Tuning a nanobody against a Nocardioides TIGR03085 family protein

The starting design is a 124-residue nanobody that rests all three CDR loops on a TIGR03085 family protein from Nocardioides.

Target: MPTTFPTLARAERSALADLAVAVGPDAPTLCGGWTVKDLVVHLLVRERNPLAQAGELLPPLSPLTERATERWGRADLPLLADQLRRPFLTWAAIGPVDRLVNTVELFVHHEDVRRAQPDWAPRDLPDAAEDELWRLFKPVAVMATRKVGAPLVAVDARNGRRIVLRRGDGPAVVTGRPQELVLRLLGRDQVHDVDVSGPDLAVRRFQIATLGL

Starting nanobody: EVQLLESGGGEVQPGGSLRLSCAASGFTLSDYSLSWYRQAPGKQREWVSYISLEGSTKYAESVKGRFTISRDNAKNTLYLQMSSLRAEDTAVYYCAKRNHSPILSADQNRRYVWGQGTLVTVKP

In silico complex, binder last:
């Protein structure tokens, strides 16, 4: 049976909204300095305010993003979470790349909340969800690792499948479950069972590189 | 280039007062909500105060009634007026502005623009 992008995104959206309410608006996230409320507001601005969303990419439009952020930030978290639970077609989500980024963003931000809480543990995601993350993985990971100064390969630890992220001889090889690989390659250090192997120079260049979109 | 530069720190006796300034360049200060943070030696950076686009203010419980955040849009400058200072207020004080770079960017620590900080020392 085909697994679609809306199914993973819907599950992660609902779980993130529930978790946000449970931990509260002032709880930390892995997103440097953002509280849970800041993160939920960010997602709502991205989905509901197309011109404000453009300010994330185009600095002269940044004041529009700030205004939208302030408007959404006036609401209490339970109301914001209720809005987040309701999927919304954004103008930016019309293209396939934008949909891929949305699904990955929801997964990653759900983990950004989970892994910032005390005594967090990795989830035991079903293989279908891991496979969907693996399928969505390459375009996001190629962009996120663009500044790595060495050849780079990702390996799904479950089955040995591999994706070439940066071509060349003697790659650094990053091995783990897709959920962990997505987080690691987007610059999160709070990961479980991720191994980096290969020639020393390639490994070192990967380890010091600036990661993320 | 967006920059924030804090000044006005120094040594003061308990019960004394200081006024911190944060000069902004590269952006219009009135287009953003702004915050003050502080970091005591060996401690995590903690939030102190916030002023919204529309001028609404909020304060950490530890400083309510003693600190006042304000801004002068003509001078593009944020202020923190501190009074009734206590030893526990000793810290490096930073102003901060939200950076709206994409959340999945290469550097998670760039979600805020920070100044270099100004040291406030309240003598025991």
């Amino acid at each position: 049976m085909p697994t679609t992008f809306p199914t993973l995104a819907r599950a992660e959206r609902s779980a993130l909204a529930d978790l946000a309410v449970a931990v509260g608006p002032d709880a930390p996230t892995l997103c440097g300095g953002w509280t849970v409320k800041d993160l939920v507001v960010h997602l709502l601005v991205r989905e509901r305010n197309p011109l404000a969303q453009a300010g994330e990419l185009l600095p002269p439009l940044s004041p529009l993003t700030e205004r939208a952020t302030e408007r959404w930030g006036r609401a209490d978290l339970p109301l914001l979470a209720d809005q987040l639970r309701r999927p919304f077609l954004t103008w930016a989500a019309i293209g396939p790349v934008d949909r891929l980024v949305n699904t990955v963003e929801l997964f990653v931000h759900h983990e950004d909340v989970r892994r910032a809480q005390p005594d967090w543990a990795p989830r035991d995601l079903p293989d279908a969800a891991e496979d969907e993350l693996w399928r969505l993985f390459k375009p996001v990971a190629v962009m996120a690792t663009r500044k790595v100064g060495a050849p780079l390969v990702a390996v799904d630890a479950r089955n040995g499948r591999r994706i070439v992220l940066r071509r060349g001889d003697g790659p650094a090889v990053v091995t783990g479950r897709p959920q962990e690989l997505v987080l690691r390659l987007l610059g999160r250090d709070q990961v479980h069972d991720v191994d980096v192997s290969g020639p020393d120079l390639a490994v070192r260049r990967f380890q010091i590189a600036t990661l993320g979109l | 280039e967006v920059q924030l530069l804090e000044s006005g720190g120094g040594e003061v006796q308990p019960g004394g007062s200081l006024r911190l300034s944060c000069a902004a360049s590269g952006f219009t200060l009135s287009d953003y909500s702004l915050s003050w943070y502080r970091q005591a030696p060996g401690k995590q950076r903690e939030w102190v105060s916030y002023i919204s686009l529309e001028g609404s203010t909020k304060y950490a419980e530890s400083v309510k009634g003693r600190f006042t955040i304000s801004r002068d849009n003509a001078k593009n400058t944020l202020y923190l007026q501190m009074s009734s200072l206590r030893a526990e207020d000793t810290a490096v004080y930073y102003c901060a502005k939200r950076n709206h770079s994409p959340i999945l960017s290469a550097d998670q620590n760039r979600r805020y623009v920070w100044g270099q900080g100004t040291l406030v020392t309240v003598k025991p």

Numbering runs sequentially along each chain, with no antibody scheme. CDR1 and CDR2 lie along a target helix bearing the acidic E66 and E70, while CDR3 reaches a more hydrophobic patch around target C31 and W34. Every structure and outcome here reflects a computational prediction rather than a laboratory measurement.

Is S33G/L53D/E54L bad news for binding? Binder S33 hydrogen-bonds to target E66 and E70, binder L53 lies against both, and binder E54 forms a salt bridge with target R74. Yes, predicted binding suffers. No reliable pose emerges; an aspartate facing two glutamates may be repelled, though the other mutations also remove useful groups.

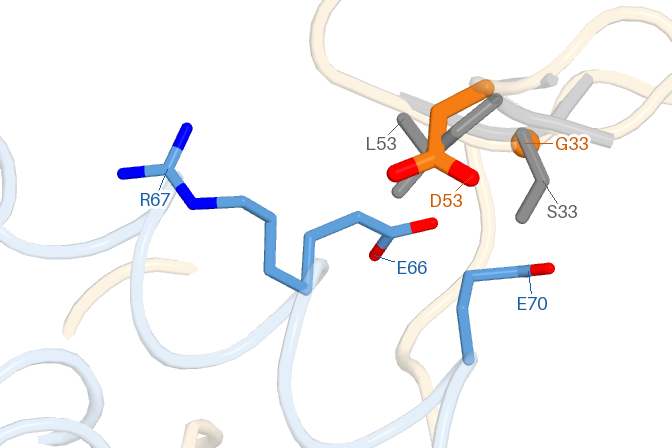
L53D and S33G are overlaid on the earlier pose near target E66, R67 and E70, with old side chains gray, new ones orange and target residues blue. These views use one predicted model apiece and draw its polar contacts as dashes; some don't hold up in repeat predictions, and the text doesn't count them.

Can Y50F/S101L/S105G be made without losing binding? Binder Y50 hydrogen-bonds to target E70, while the two serines only graze the target. No, binding is expected to drop. The variant's placement is uncertain. Phenylalanine lacks the bonding hydroxyl, but the CDR3 mutations could equally have disturbed that loop's shape.

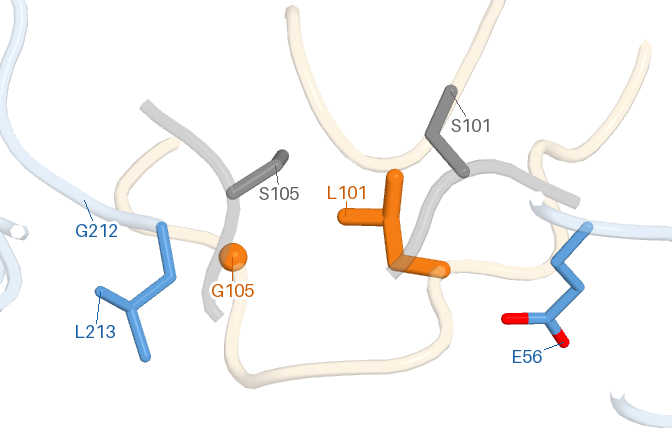
S105G and S101L appear with target E56, G212 and L213.

Is D31V/S52H worth pursuing? Binder D31 rests on target P63, and binder S52 brushes target E70. No, it is predicted to bind worse. With no dependable pose, the contacts cannot explain why.

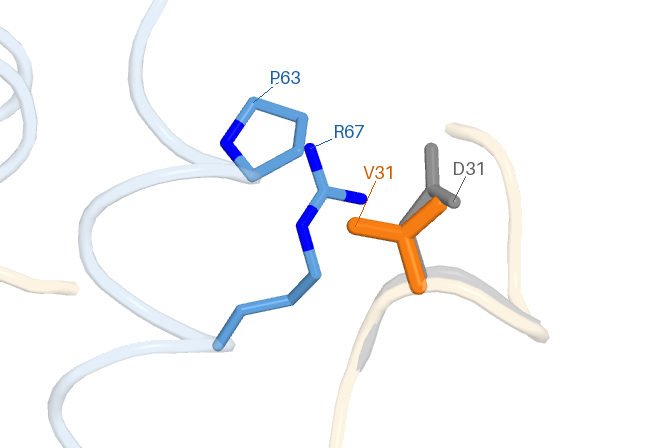
D31V is overlaid on the earlier pose beside target P63 and R67.

What happens to affinity with L53I/R111T? Binder L53 lies against target E66, R67 and E70; binder R111 touches target C31 and W34, close to target R188. Predicted affinity rises, and this becomes the running best. The isoleucine keeps the same neighbors and adds a backbone hydrogen bond to target E70. The threonine touches target W34 and bonds to the backbone of target G32. Relief of repulsion between the two arginines may contribute, even as binder R98 loses its salt bridge to target E70.

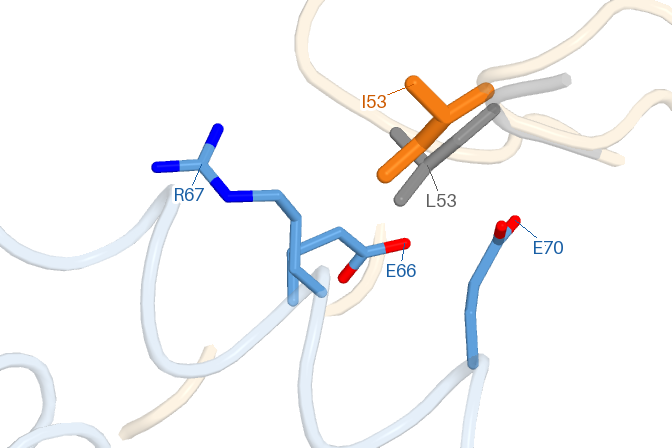
L53I is shown against target E66, R67 and E70.

Does Y50N/S52K spell trouble for binding? Both old residues meet target E70, the tyrosine through a hydrogen bond and the serine only lightly. No, predicted binding is about the same, so the running best stands. The asparagine finds no lasting contact, the lysine leans on target E70, and binder E54 loses its salt bridge. Either those bonds are dispensable or a positive charge beside the glutamate compensates.

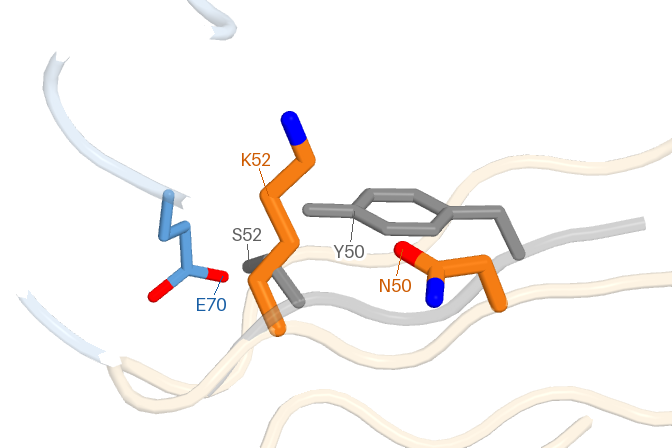
S52K and Y50N are shown with target E70.

Is I53R/E54Q safe for binding? Binder I53 sits against target E66, R67 and E70, while binder E54 pairs with target R74 but lies near the like-charged target E70. No, predicted binding drops sharply. No convincing pose forms. The new arginine may be repelled by target R67 and R74, just as the charge that paired with the latter is removed.

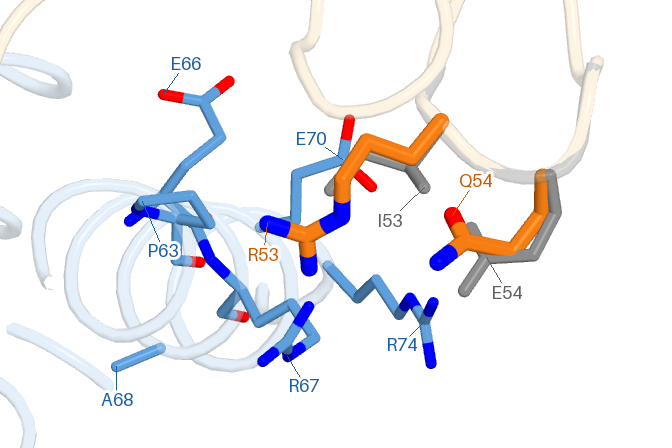
I53R and E54Q are overlaid on the earlier pose near target E66, R67, E70 and R74.

Does I53L/Q108E/T111L deserve a follow-up? Binder I53 sits on the target helix, binder Q108 touches target G32, and binder T111 bonds to that glycine's backbone and touches target W34. Yes, it is predicted to bind far better and becomes the running best. The new residues at 53 and 108 keep their predecessors' contacts, while binder L111 covers target C31 and W34. Binder R98 shifts from the helix to target W34, and binder S52 replaces Y50 in bonding to target E70. Better burial of the tryptophan is a plausible reason, though no mutation is tested alone.

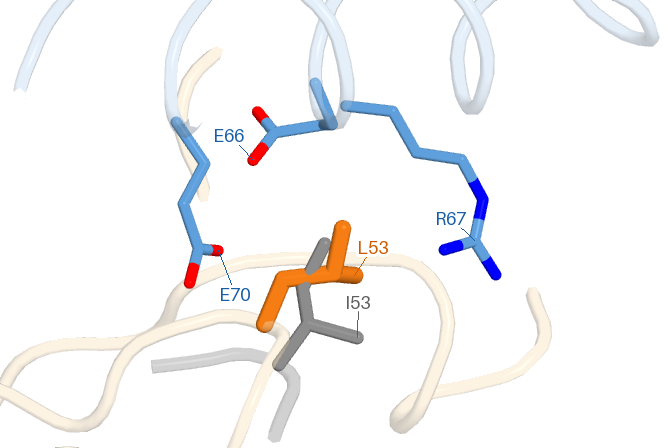
I53L appears beside target E66, R67 and E70.

How does affinity respond to S101R/L111K/Y112N? Binder S101 skims target E56, while binder L111 and Y112 both lie on target W34. Predicted affinity falls steeply. The binder has no settled placement, perhaps because two hydrophobic contacts turn polar and positive charge returns near target R188.

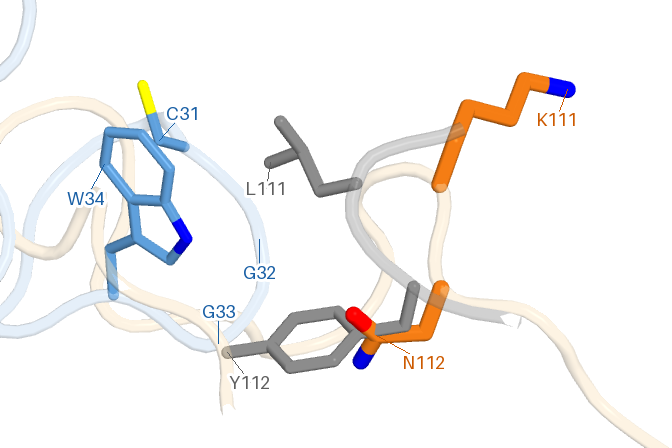
L111K and Y112N are overlaid on the earlier pose by target C31, G32, G33 and W34.

Is H100N/E108L bad news for binding? Binder H100 touches target E56 and T65 and hydrogen-bonds to target E66; binder E108 touches target G32. Yes, modelled binding suffers badly. The asparagine bonds to target T69 instead, the leucine hardly reaches target G32, and binder A106 loses its backbone bond to that glycine. CDR3 seems to loosen at two points.

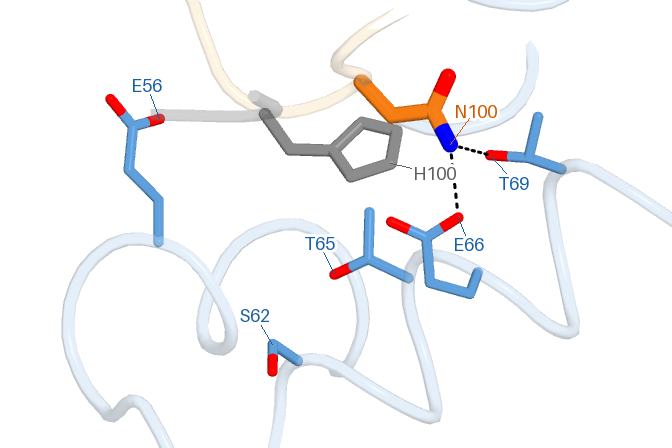
H100N is shown among target E56, T65, E66 and T69.

Can I103V/Y112K be made without sacrificing binding? In the running best, binder I103 contacts target L213 and binder Y112 contacts target W34. No, a large drop is predicted. The valine sits against target W34 and H42, and the lysine bonds to the backbone of target G33. Binder positions 98 and 112 both leave the tryptophan, which may cost more than the bonds regained along the target helix repay.

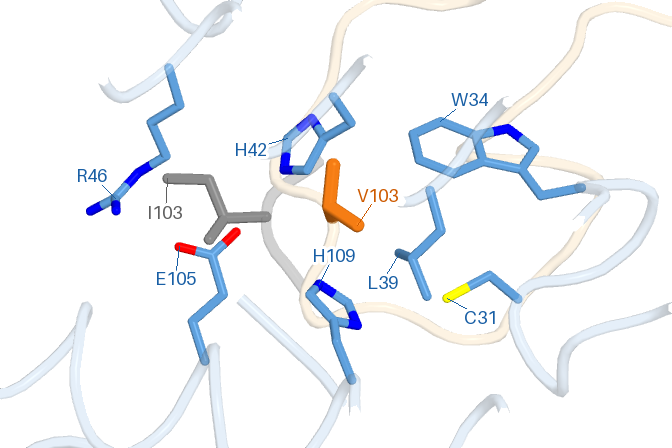
I103V appears with target C31, W34, H42 and H109.

Is D31T/H100F/Y112F worth taking further? The old residues touch target P63, E66 and W34 respectively, the histidine with a hydrogen bond. No, it is predicted to bind worse. The pose shifts: binder T31 meets target E70, binder F100 lodges by target W34 and H42, and binder F112 touches target G33. Unable to make the histidine's side-chain bond, the phenylalanine at 100 may favor greasier surroundings and pull the binder out of register.

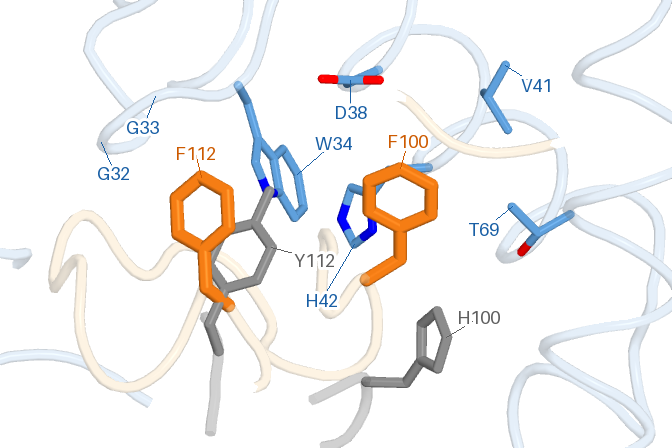
H100F and Y112F are shown near target G33, W34, D38 and H42.

What does L104K/A106V do to affinity? Binder L104 nestles among target E105, V108, H109 and L186, while binder A106 touches target R188 and shares a backbone hydrogen bond with target G32. Computed affinity falls a long way. No trustworthy pose remains. Burying a lysine is probably costly, and valine may crowd a close backbone approach.

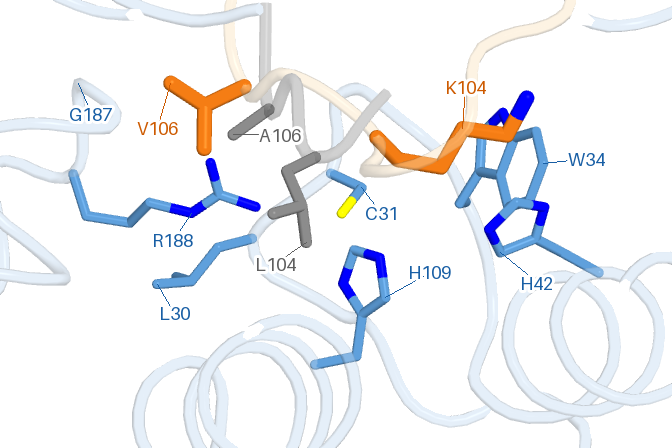
L104K and A106V appear with target C31, W34, H109 and R188.

Does S52T/L53N hurt binding? Binder S52 hydrogen-bonds to target E70, and binder L53 spans target E66, R67 and E70. Yes, predicted binding suffers greatly. The threonine holds no steady contact, the asparagine touches only target E70, and binder Y112 leaves target W34. This helix face likely prefers a nonpolar partner for the carbon stems of its charged side chains.

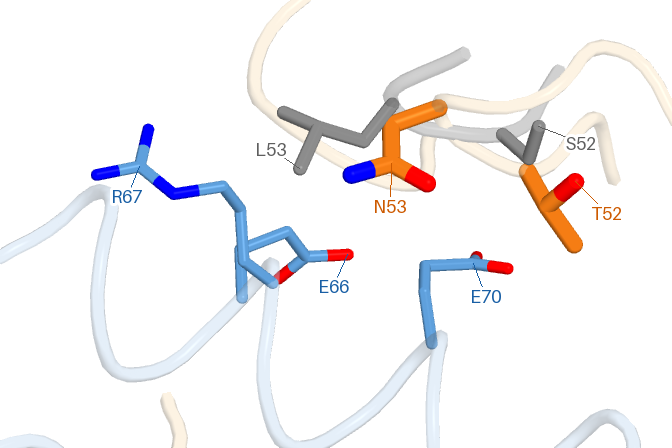
L53N and S52T are shown against target E66, R67 and E70.

Can binding withstand R98L/L111D? Both old residues lie on target W34, and the leucine also touches target C31. No, binding is expected to drop heavily. The pose is unresolved, but aspartate seems a poor match for this hydrophobic patch, and losing the arginine may add to the cost.

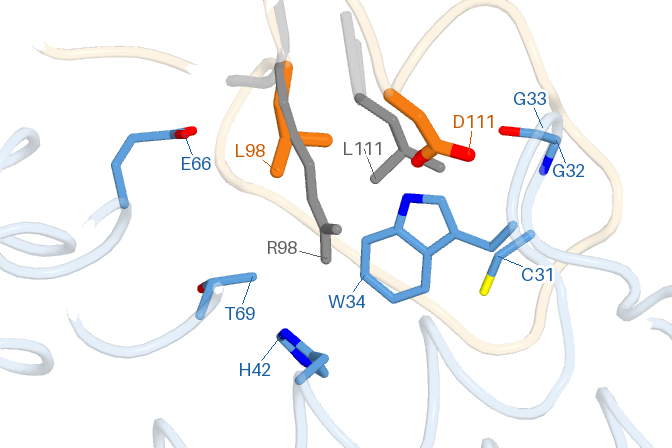
R98L and L111D are overlaid on the earlier pose near target C31, W34, E66 and T69.

Is S105D/L111M worth pursuing? Binder S105 lightly brushes target C31 and R188, and binder L111 covers target C31 and W34. No, it is predicted to bind far worse. There is no reliable pose to explain this. Methionine is a mild substitution, so the aspartate may be upsetting the loop, but their effects cannot be separated.

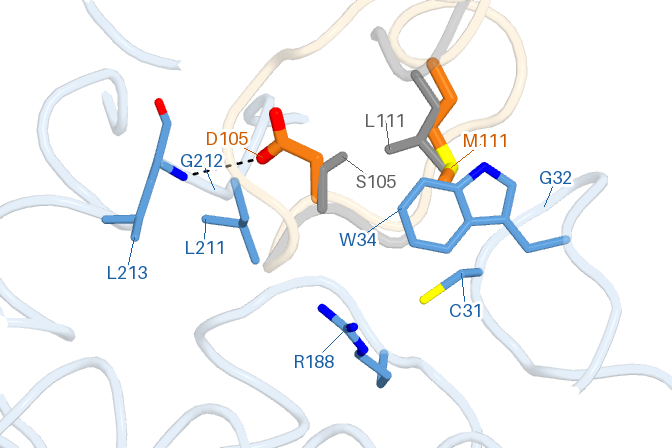
L111M and S105D appear with target C31, W34, R188 and L213.

The best design overall comes from the I53L/Q108E/T111L trial. Because position 53 returns to leucine, it differs from the start only by Q108E/R111L. It is predicted to bind far better than the start, with moderate confidence in the modelled interface.

Final nanobody: EVQLLESGGGEVQPGGSLRLSCAASGFTLSDYSLSWYRQAPGKQREWVSYISLEGSTKYAESVKGRFTISRDNAKNTLYLQMSSLRAEDTAVYYCAKRNHSPILSADENRLYVWGQGTLVTVKP

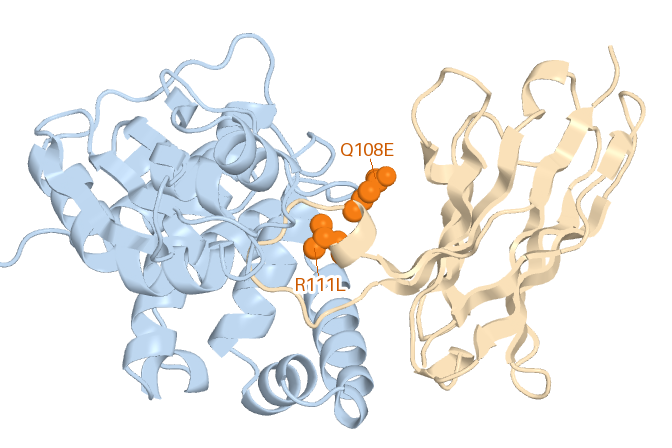
The final complex shows the target in pale blue and the binder in pale orange, with the Q108E/R111L side chains as orange spheres.

The predictions favor a binder that holds two surfaces. Along the target helix, they favor an aliphatic side chain at binder position 53, surrounded by hydrogen-bonding partners: binder Y32 for target S62, binder H100 and the S33 backbone for target E66, and binder S52 or Y50 for target E70. The salt bridge from binder E54 to target R74 appears replaceable.

Around target C31 and W34, they favor leucine at binder position 111, paired with E108 and supported by binder R98 and Y112. Nearby, they favor keeping the binder's hydrophobic I103 and L104 and its small S105 and A106. They disfavor charge at binder positions 104, 105, 111 and 112, polar residues at 53, and loss of the histidine at 100. Since every trial combines mutations, each of these preferences is an inference about its position.